Target, a RelE/StbE family toxin from Parabacteroides (possibly one domain of it): MVKLVWTTCARKQLKNIKQYYKEMASEKVAMSIILQIQQTAQLLTDQPCLGKLEPALINEPEGFRSIIEGNYKIVYWVEKNTIRIVTVFDTRQAPDKLKNLFNL
Starting binder, a 90-residue minibinder: DDEGDFEENVESLEEEAEEAIKYAEEYFERNGDGELAEMLYEFLQFRFEHYAELARELAEAGLEEEAEEASEEFFEEVLFIIELLFEDDE

Here is the predicted structure of the unmutated complex.
Amino acid sequence: MVKLVWTTCARKQLKNIKQYYKEMASEKVAMSIILQIQQTAQLLTDQPCLGKLEPALINEPEGFRSIIEGNYKIVYWVEKNTIRIVTVFDTRQAPDKLKNLFNL
Amino acid sequence: DDEGDFEENVESLEEEAEEAIKYAEEYFERNGDGELAEMLYEFLQFRFEHYAELARELAEAGLEEEAEEASEEFFEEVLFIIELLFEDDE
């Protein structure tokens, strides 16, 4: 059984996404986006390798992967029985911003 | 965050999670957001089944402390998602 953990950084990104859509659209839209991201991440507990290796992080030993929900990448890696979601990244940003999160 | 009693309050954490779920249910019903309520229910049920199976497997392996930790992780996840959804409810 595979455990799913949201890191502090990933939790912060979800809060930022919530606030963005609350301001840009509505609270209902923001809640829907958050729930969709959570549901898509849940798929990983059945298929930990569902996401492809993340090109921006290909040189990292952890083997970071990503799966897409809407405009966001759910970036994670697998440590034995644990899926660690390290960030939720806006795909409309330059890929270098994802590397900067890991000081690359 | 350094409160030792916090780790021993699994029953209190469960009560907090149940109250948070009830709050979310009532919120969505008042606002006519039945679709969001169903999304939340389906997600929480799926996560509950996941953690229950994990706890069962750990207990069968004789890892009782880890099985209790799995239950705590479910309740913490419930509180996290509900806080996230209603963060600006103040």
């Amino acid at each position: 059984m595979v455990k799913l953990v949201w890191t502090t950084c990933a939790r912060k990104q979800l809060k930022n996404i919530k606030q963005y859509y609350k301001e840009m659209a509505s609270e209902k839209v923001a809640m829907s986006i958050i729930l969709q991201i959570q549901q898509t991440a849940q798929l990983l507990t059945d298929q930990p390798c569902l996401g492809k290796l993340e090109p921006a992080l290909i040189n990292e030993p952890e083997g970071f992967r990503s799966i897409i929900e809407g405009n966001y990448k759910i970036v994670y890696w697998v440590e034995k029985n644990t899926i660690r979601i390290v960030t939720v990244f806006d795909t409309r940003q330059a890929p270098d911003k994802l590397k900067n999160l890991f000081n690359l | 965050d350094d409160e030792g009693d916090f780790e021993e309050n699994v029953e209190s954490l469960e009560e907090e999670a149940e109250e948070a779920i009830k709050y979310a249910e009532e919120y969505f019903e008042r606002n006519g957001d039945g679709e969001l309520a169903e999304m939340l229910y389906e997600f929480l049920q799926f996560r509950f089944e996941h953690y229950a199976e994990l706890a069962r497997e750990l207990a069968e392996a004789g890892l009782e402390e880890e099985a209790e930790e799995a239950s705590e992780e479910f309740f913490e996840e419930v509180l996290f998602i509900i806080e996230l959804l209603f963060e600006d409810d103040e």

Many toxins of this family stop protein synthesis by cutting messenger RNA. The site is a surface of mixed character on the target. M1, K3, L4 and W6 lie near its start; R11, L14, K15, K18 and Q19 are helical, and so is the stretch from E27 to D46. Greasy residues such as L14, M31, I34 and L35 sit among lysines, glutamines and a few acids. The starting binder covers them with three helices: F28 on helix 1 meets M31, helix 2 runs from L36 past H50, and helix 3 brings F80, I81, L84 and L85.

Everything here, poses and effects alike, is what a structure prediction model expects; nothing has been measured, and real binding may differ.

Each round asks what some swaps do to the working design, which is the best version so far.

Round 1: E73 and L85

What happens when two helix 3 residues change together, E73R and L85Y?

Prediction: the pair is disfavored by the calculation, and the working design stays as it is. Before the swaps, the binder's E73 forms a salt bridge with the target's K3, while L85 rests against M31, I34 and L35. Afterwards the model cannot settle on a docked arrangement, so there are no new contacts to compare. R73 would probably repel K3, since both are positive, but the round cannot separate the two swaps.

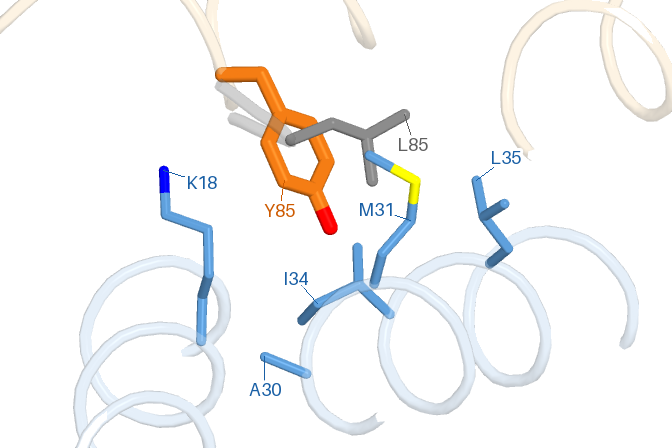
Close-up of L85Y near the target's K18, A30, M31, I34 and L35, with the old side chain gray, the new one orange and the target's residues blue. In every panel, a dashed line is a polar contact in that particular model; only those that persist from model to model count as bonds in the text.

Round 2: L84 and E87

What if helix 3 takes L84V and the loop after it takes E87S?

Prediction: the two swaps together are helpful, and both are carried forward. V84 keeps the contacts L84 has with L14, K15 and I34. At 87, a glancing approach to K15 and K18 gives way to a hydrogen bond from the binder's backbone to K18. Nearby, E83 gains a salt bridge with K15. Valine is smaller but still greasy, which may be why it keeps its place; which swap matters more is unknown.

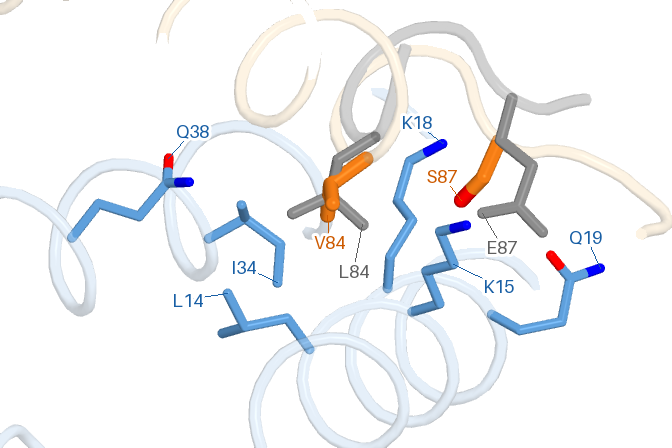
Close-up of L84V and E87S beside the target's L14, K15, K18, Q19, I34 and Q38.

Round 3: L36, Y51 and L85

How does the working design take L36A and Y51F on helix 2 with L85Y on helix 3?

Prediction: a loss, so none of the three is kept. A36 still meets M31 but gives up K28 and S32. F51 has no lasting contact, where Y51 had only a faint one with L4. Y85 gains a hydrogen bond to the backbone of E27, yet loses I34 and L35. The whole pose shifts, and H50 and E53 both leave M1. Tyrosine's polar group is perhaps a poor exchange for leucine's greasy contacts, though three swaps share the result.

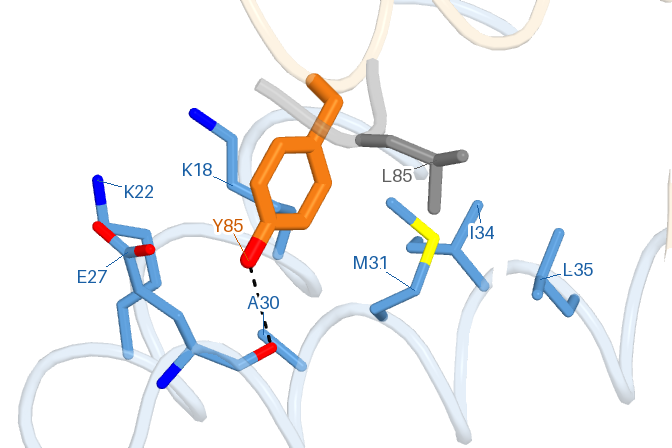
Close-up of L85Y with the target's K18, K22, E27, A30, M31, I34 and L35.

Round 4: L54 and L85

What do L54Y on helix 2 and L85T on helix 3 do?

Prediction: strongly harmful, and the working design is unchanged. L54 had been touching M1 and K3, and L85 had M31, I34 and L35. With both replaced, no dependable docking emerges. Threonine is smaller and more polar than leucine, so it probably fills the greasy patch less well, but L54Y may be equally to blame.

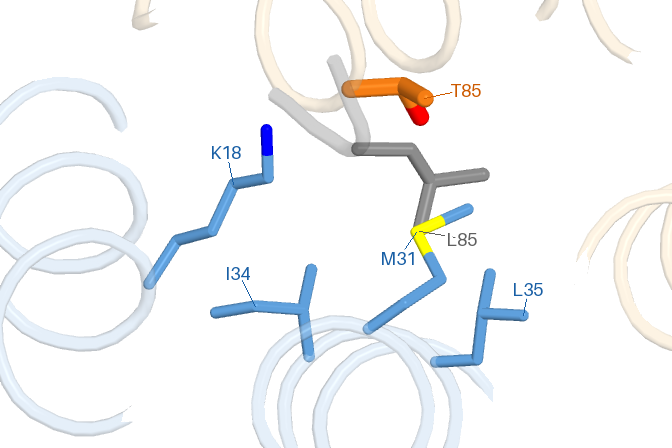
Close-up of L85T by the target's K18, M31, I34 and L35.

Round 5: F28

What does a single swap on helix 1, F28Y, change?

Prediction: the effect is positive, and Y28 joins the working design. The ring still rests on M31, while the pose around it shifts. E35 now reaches K28 and L36 reaches E27, but L36 leaves S32, M39 leaves L35 and F43 leaves Q39. D33 also ends up near E27, acid beside acid. These contacts do not clearly explain the gain; tyrosine simply stays aromatic while adding a polar group.

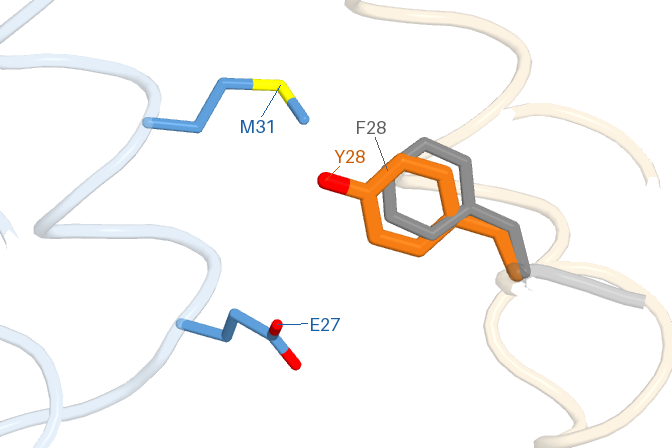
Close-up of F28Y near the target's E27 and M31, with the old binder laid onto the new pose.

Round 6: H50

Does H50I, alone on helix 2, matter when H50 has no lasting contact with the target in the current pose?

Prediction: it does, with a large loss, and H50 stays. The model no longer finds a reliable pose for the isoleucine version. Nothing in the earlier contacts accounts for so big an effect.

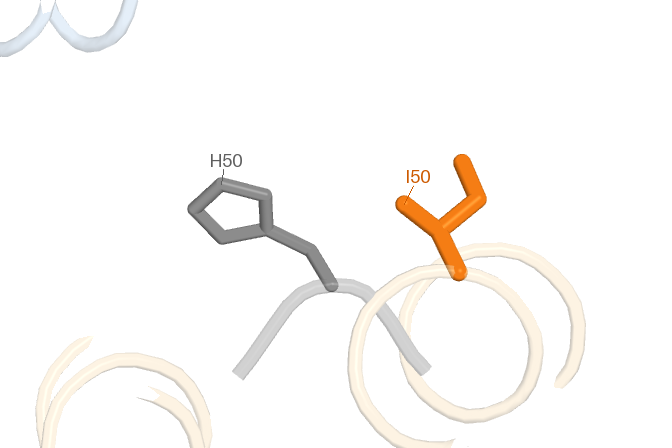
Close-up of H50I, with no target residue close enough to be drawn.

Round 7: N31, R47, E73 and D89

What becomes of four swaps spread over the binder: N31R on helix 1, R47L on helix 2, E73N on helix 3 and D89N near the end of the chain?

Prediction: the set is favored, and all four are carried forward. R31 forms a salt bridge with the target's E27, where N31 had nothing. L47 keeps touching Q42 but drops a hydrogen bond to it. N73 stays on K3, leaves M1 and bonds to the backbone of L4, while N89 bonds to Q19. F43 and F46 both gain contact with Q39; E77 loses Q38. Opposite charges at R31 and E27 plausibly help, but no swap is tested by itself.

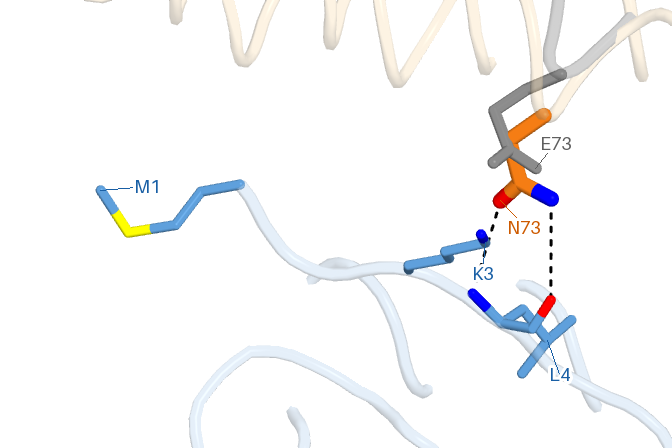
Close-up of E73N with the target's M1, K3 and L4.

Round 8: L36

Can helix 2 accept an acid in place of a greasy residue, L36E?

Prediction: the swap is harmless, with no real change, so L36 remains for now. E36 still lies against K28 and M31 but leaves E27. An acid suits positive K28 better than negative E27, which may be why little is lost.

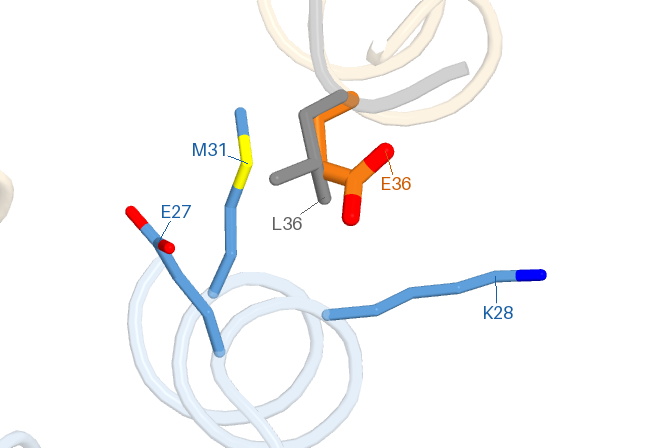
Close-up of L36E beside the target's E27, K28 and M31.

Round 9: F43, E76 and E77

What is the combined effect of F43W on helix 2 with E76G and E77D on helix 3?

Prediction: close to neutral, so the working design does not change. W43 keeps L35, Q38 and Q39 and adds a hydrogen bond to Q38. G76 loses a slight touch on K3, and D77 gives up hydrogen bonds to W6 and Q42. Elsewhere E69 gains a salt bridge with K3, while Y28 loses M31. Gains and losses may cancel.

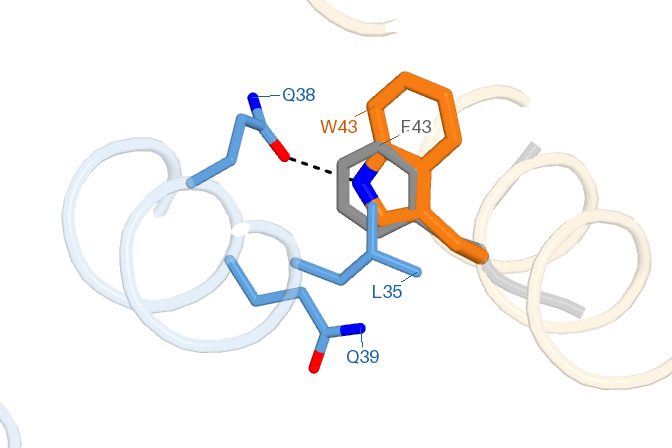
Close-up of F43W near the target's L35, Q38 and Q39.

Round 10: Y27, M39, H50 and I81

How do four scattered swaps fare: Y27H on helix 1, M39R and H50N on helix 2, and I81F on helix 3?

Prediction: very badly, and all four are dropped. In the working design M39 covers K28, M31 and S32, I81 covers L35 and Q38, and H50 now bonds to T45 and to the backbone of Q42. Y27 is only near E27. None of this survives as a trustworthy pose. R39 would place a positive charge by positive K28, a likely problem, but the blame cannot be divided.

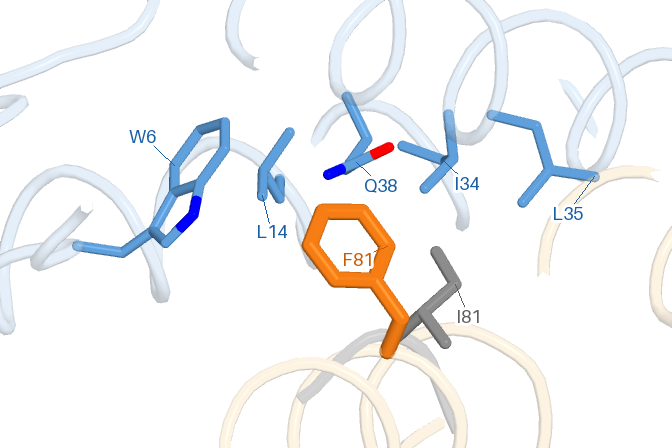
Close-up of I81F with the target's W6, L14, I34, L35 and Q38.

Round 11: R31 and L40

What if helix 1 takes R31Y while helix 2 takes L40F?

Prediction: the calculation strongly disfavors the pair, so R31 and L40 stay. Y31 has no lasting contact, and the salt bridge with E27 is gone. F40 only grazes M31, much as L40 does. Y51 also loses Q42, and S87 loses K15. The missing charge pair is the clearest change and may account for part of the loss.

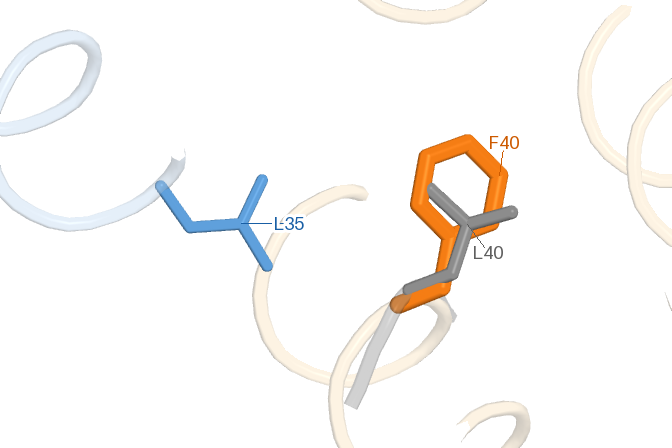
Close-up of L40F by the target's L35.

Round 12: L63

Does L63R, in a loop away from the main contacts, make a difference?

Prediction: hardly any; the swap is harmless but is not carried forward. Neither side chain keeps a lasting contact with the target, which fits the lack of effect.

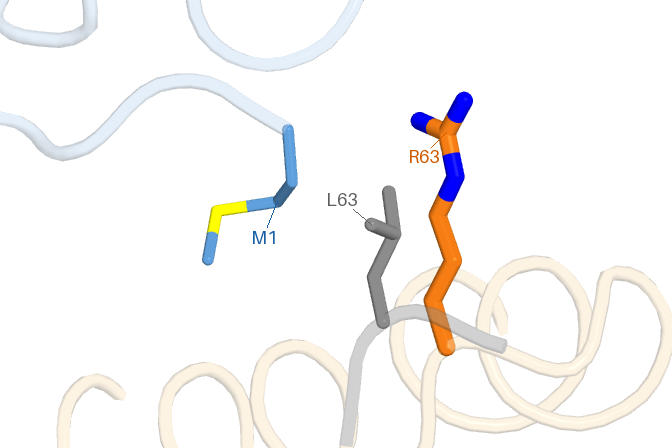
Close-up of L63R, with the target's M1 drawn.

Round 13: L36 and F43

What follows from L36R and F43L, both on helix 2?

Prediction: a large loss, and the working design holds. L36 had rested on E27, K28 and M31, and F43 on L35, Q38 and Q39; the new pair gives no firm pose. R36 probably suffers from sharing K28's positive charge, though F43L also removes an aromatic ring.

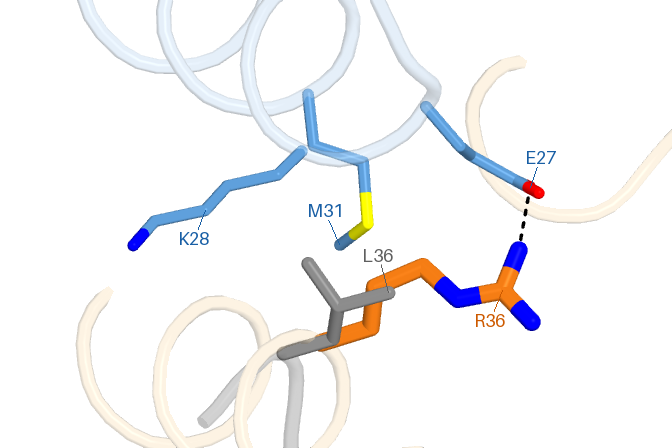
Close-up of L36R near the target's E27, K28 and M31.

Round 14: L40, H50, F80 and I81

Can the interface absorb L40I and H50N on helix 2 along with F80L and I81N on helix 3?

Prediction: no, the combination is severely harmful, and nothing is kept. F80 had been touching W6, R11, L14 and Q38, I81 had L35 and Q38, and H50 had its bonds to Q42 and T45. The new version has no settled pose. N81 puts a polar group where a greasy one met L35, a probable cost among several.

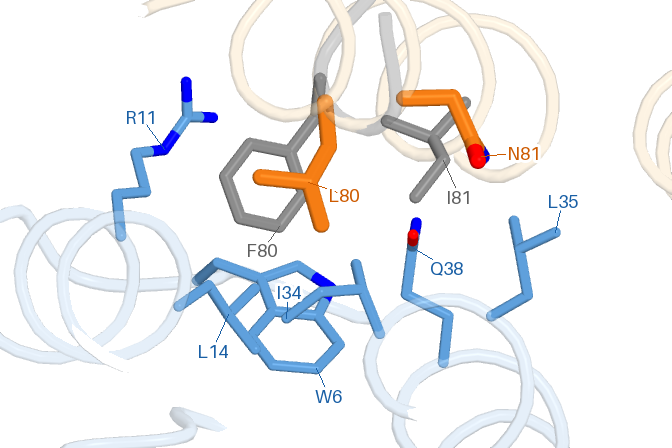
Close-up of F80L and I81N with the target's W6, R11, L14, I34, L35 and Q38.

Round 15: L36, F43 and E57

What do three helix 2 swaps do together: L36E, F43H and E57R?

Prediction: a gain, and all three enter the working design. E36 again keeps K28 and M31. H43 holds L35 and Q38, adds a hydrogen bond to Q38 and leaves Q39. R57 makes a salt bridge with the target's D46, where E57 had no contact. E77 also regains Q38. Since L36E alone changed little, the benefit more likely comes from the other two or from the combination; the new charge pair at D46 is a reasonable candidate.

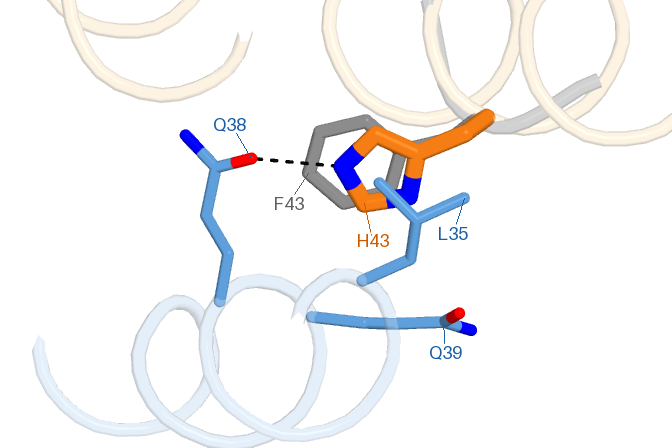
Close-up of F43H beside the target's L35, Q38 and Q39.

Round 16: H50 and A70

How does the working design respond to H50I on helix 2 with A70I on helix 3?

Prediction: the effect is negative, and both are left out. I50 still touches Q42 but loses the hydrogen bond to T45, which an isoleucine side chain cannot make. Position 70 has no target contact before or after. F46 also leaves Q42, and S87 loses K15 and K18.

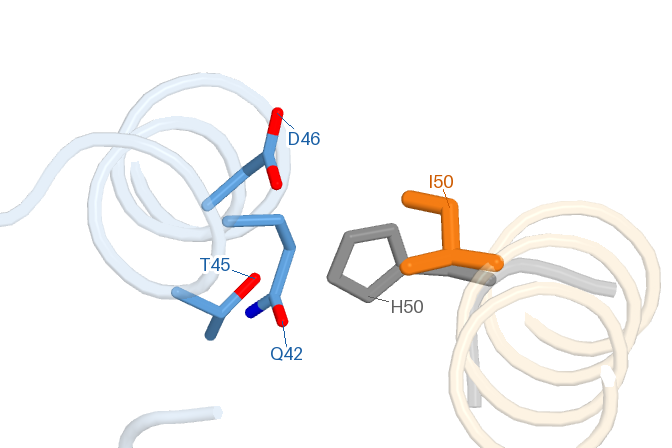
Close-up of H50I with the target's Q42, T45 and D46.

Round 17: Y28, L54, R57 and E76

What happens with Y28K on helix 1, L54F and R57F on helix 2, and E76Q on helix 3?

Prediction: a heavy loss, so the working design stands. The new lysine at 28 no longer meets M31. F54 gains M1 and stays by D46, but F57 loses the salt bridge with D46 and Q76 the one with K3. Losing two charge pairs at once probably outweighs the added contact with M1.

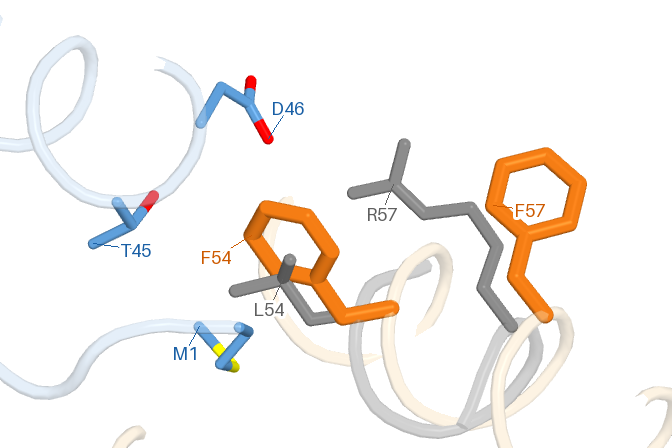
Close-up of L54F and R57F near the target's M1, T45 and D46.

Round 18: E36, L47, E83 and D88

Do four mild swaps pass unnoticed: E36D and L47V on helix 2, E83D on helix 3 and D88E in the final loop?

Prediction: no, they are harmful together, and none is adopted. D36 leaves K28 and sits near like-charged E27. V47 only skims Q38 and Q42. D83 keeps its salt bridges with R11 and K15 but rests less on K15, and E88 loses its slight contact with K18 and Q19. Y51 and E77 also lose Q42. Three of the new side chains are shorter, so weaker reach is a likely cause.

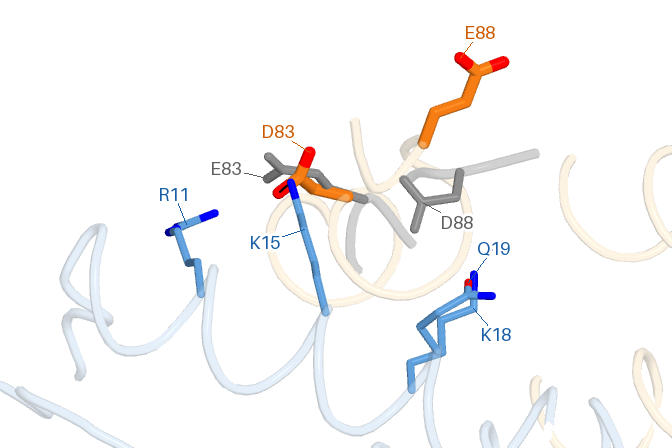
Close-up of E83D and D88E by the target's R11, K15, K18 and Q19.

The best design overall is the one that emerges from Round 15, predicted to be far better than the start: DDEGDFEENVESLEEEAEEAIKYAEEYYERRGDGEEAEMLYEHLQFLFEHYAELARRLAEAGLEEEAEEASENFFEEVLFIIEVLFSDNE

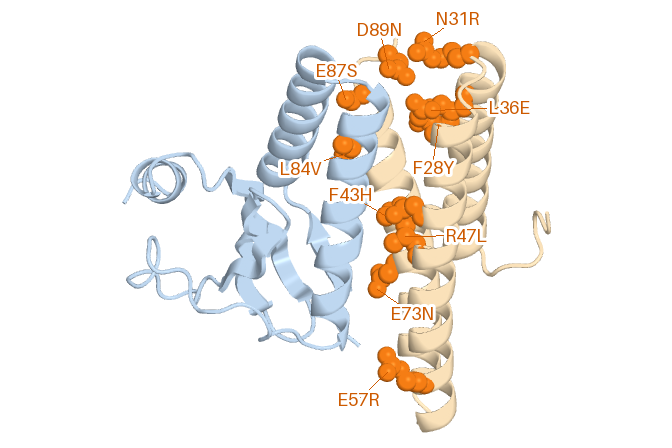
The whole final complex, with the target pale blue, the binder pale orange and the side chains that differ from the start shown as orange spheres.

What this target wants from a binder

The predictions favor a greasy core edged with matched charges. On helix 3, F80, I81, V84 and L85 cover L14, M31, I34 and L35. Every replacement tried at 80, 81 or 85 is in a losing round, though always in company. On helix 2, M39 and L47 do similar work against M31 and Q38. Position 43 seems to suit a ring that can also bond to Q38: histidine is in a winning set, tryptophan in a neutral one and leucine in a losing one.

Around that core, the target's charges ask for their opposites. R31 faces E27, R57 faces D46, and E83 faces R11 and K15. E36 lies by K28, where arginine appears in a heavy loss. Near K3, asparagine at 73 is in a winning set and arginine in a losing one; E76 pairs with K3 too, but its replacements give mixed results. Position 28 favors tyrosine over phenylalanine, the clearest single gain. H50 deserves the most care, because isoleucine is disfavored there even alone.

What to avoid, then, is a positive charge beside the target's lysines, a polar or undersized residue in the greasy patch, and the loss of a charge pair already in place. Most of these lessons come from swaps made together, so they are best held as expectations to test.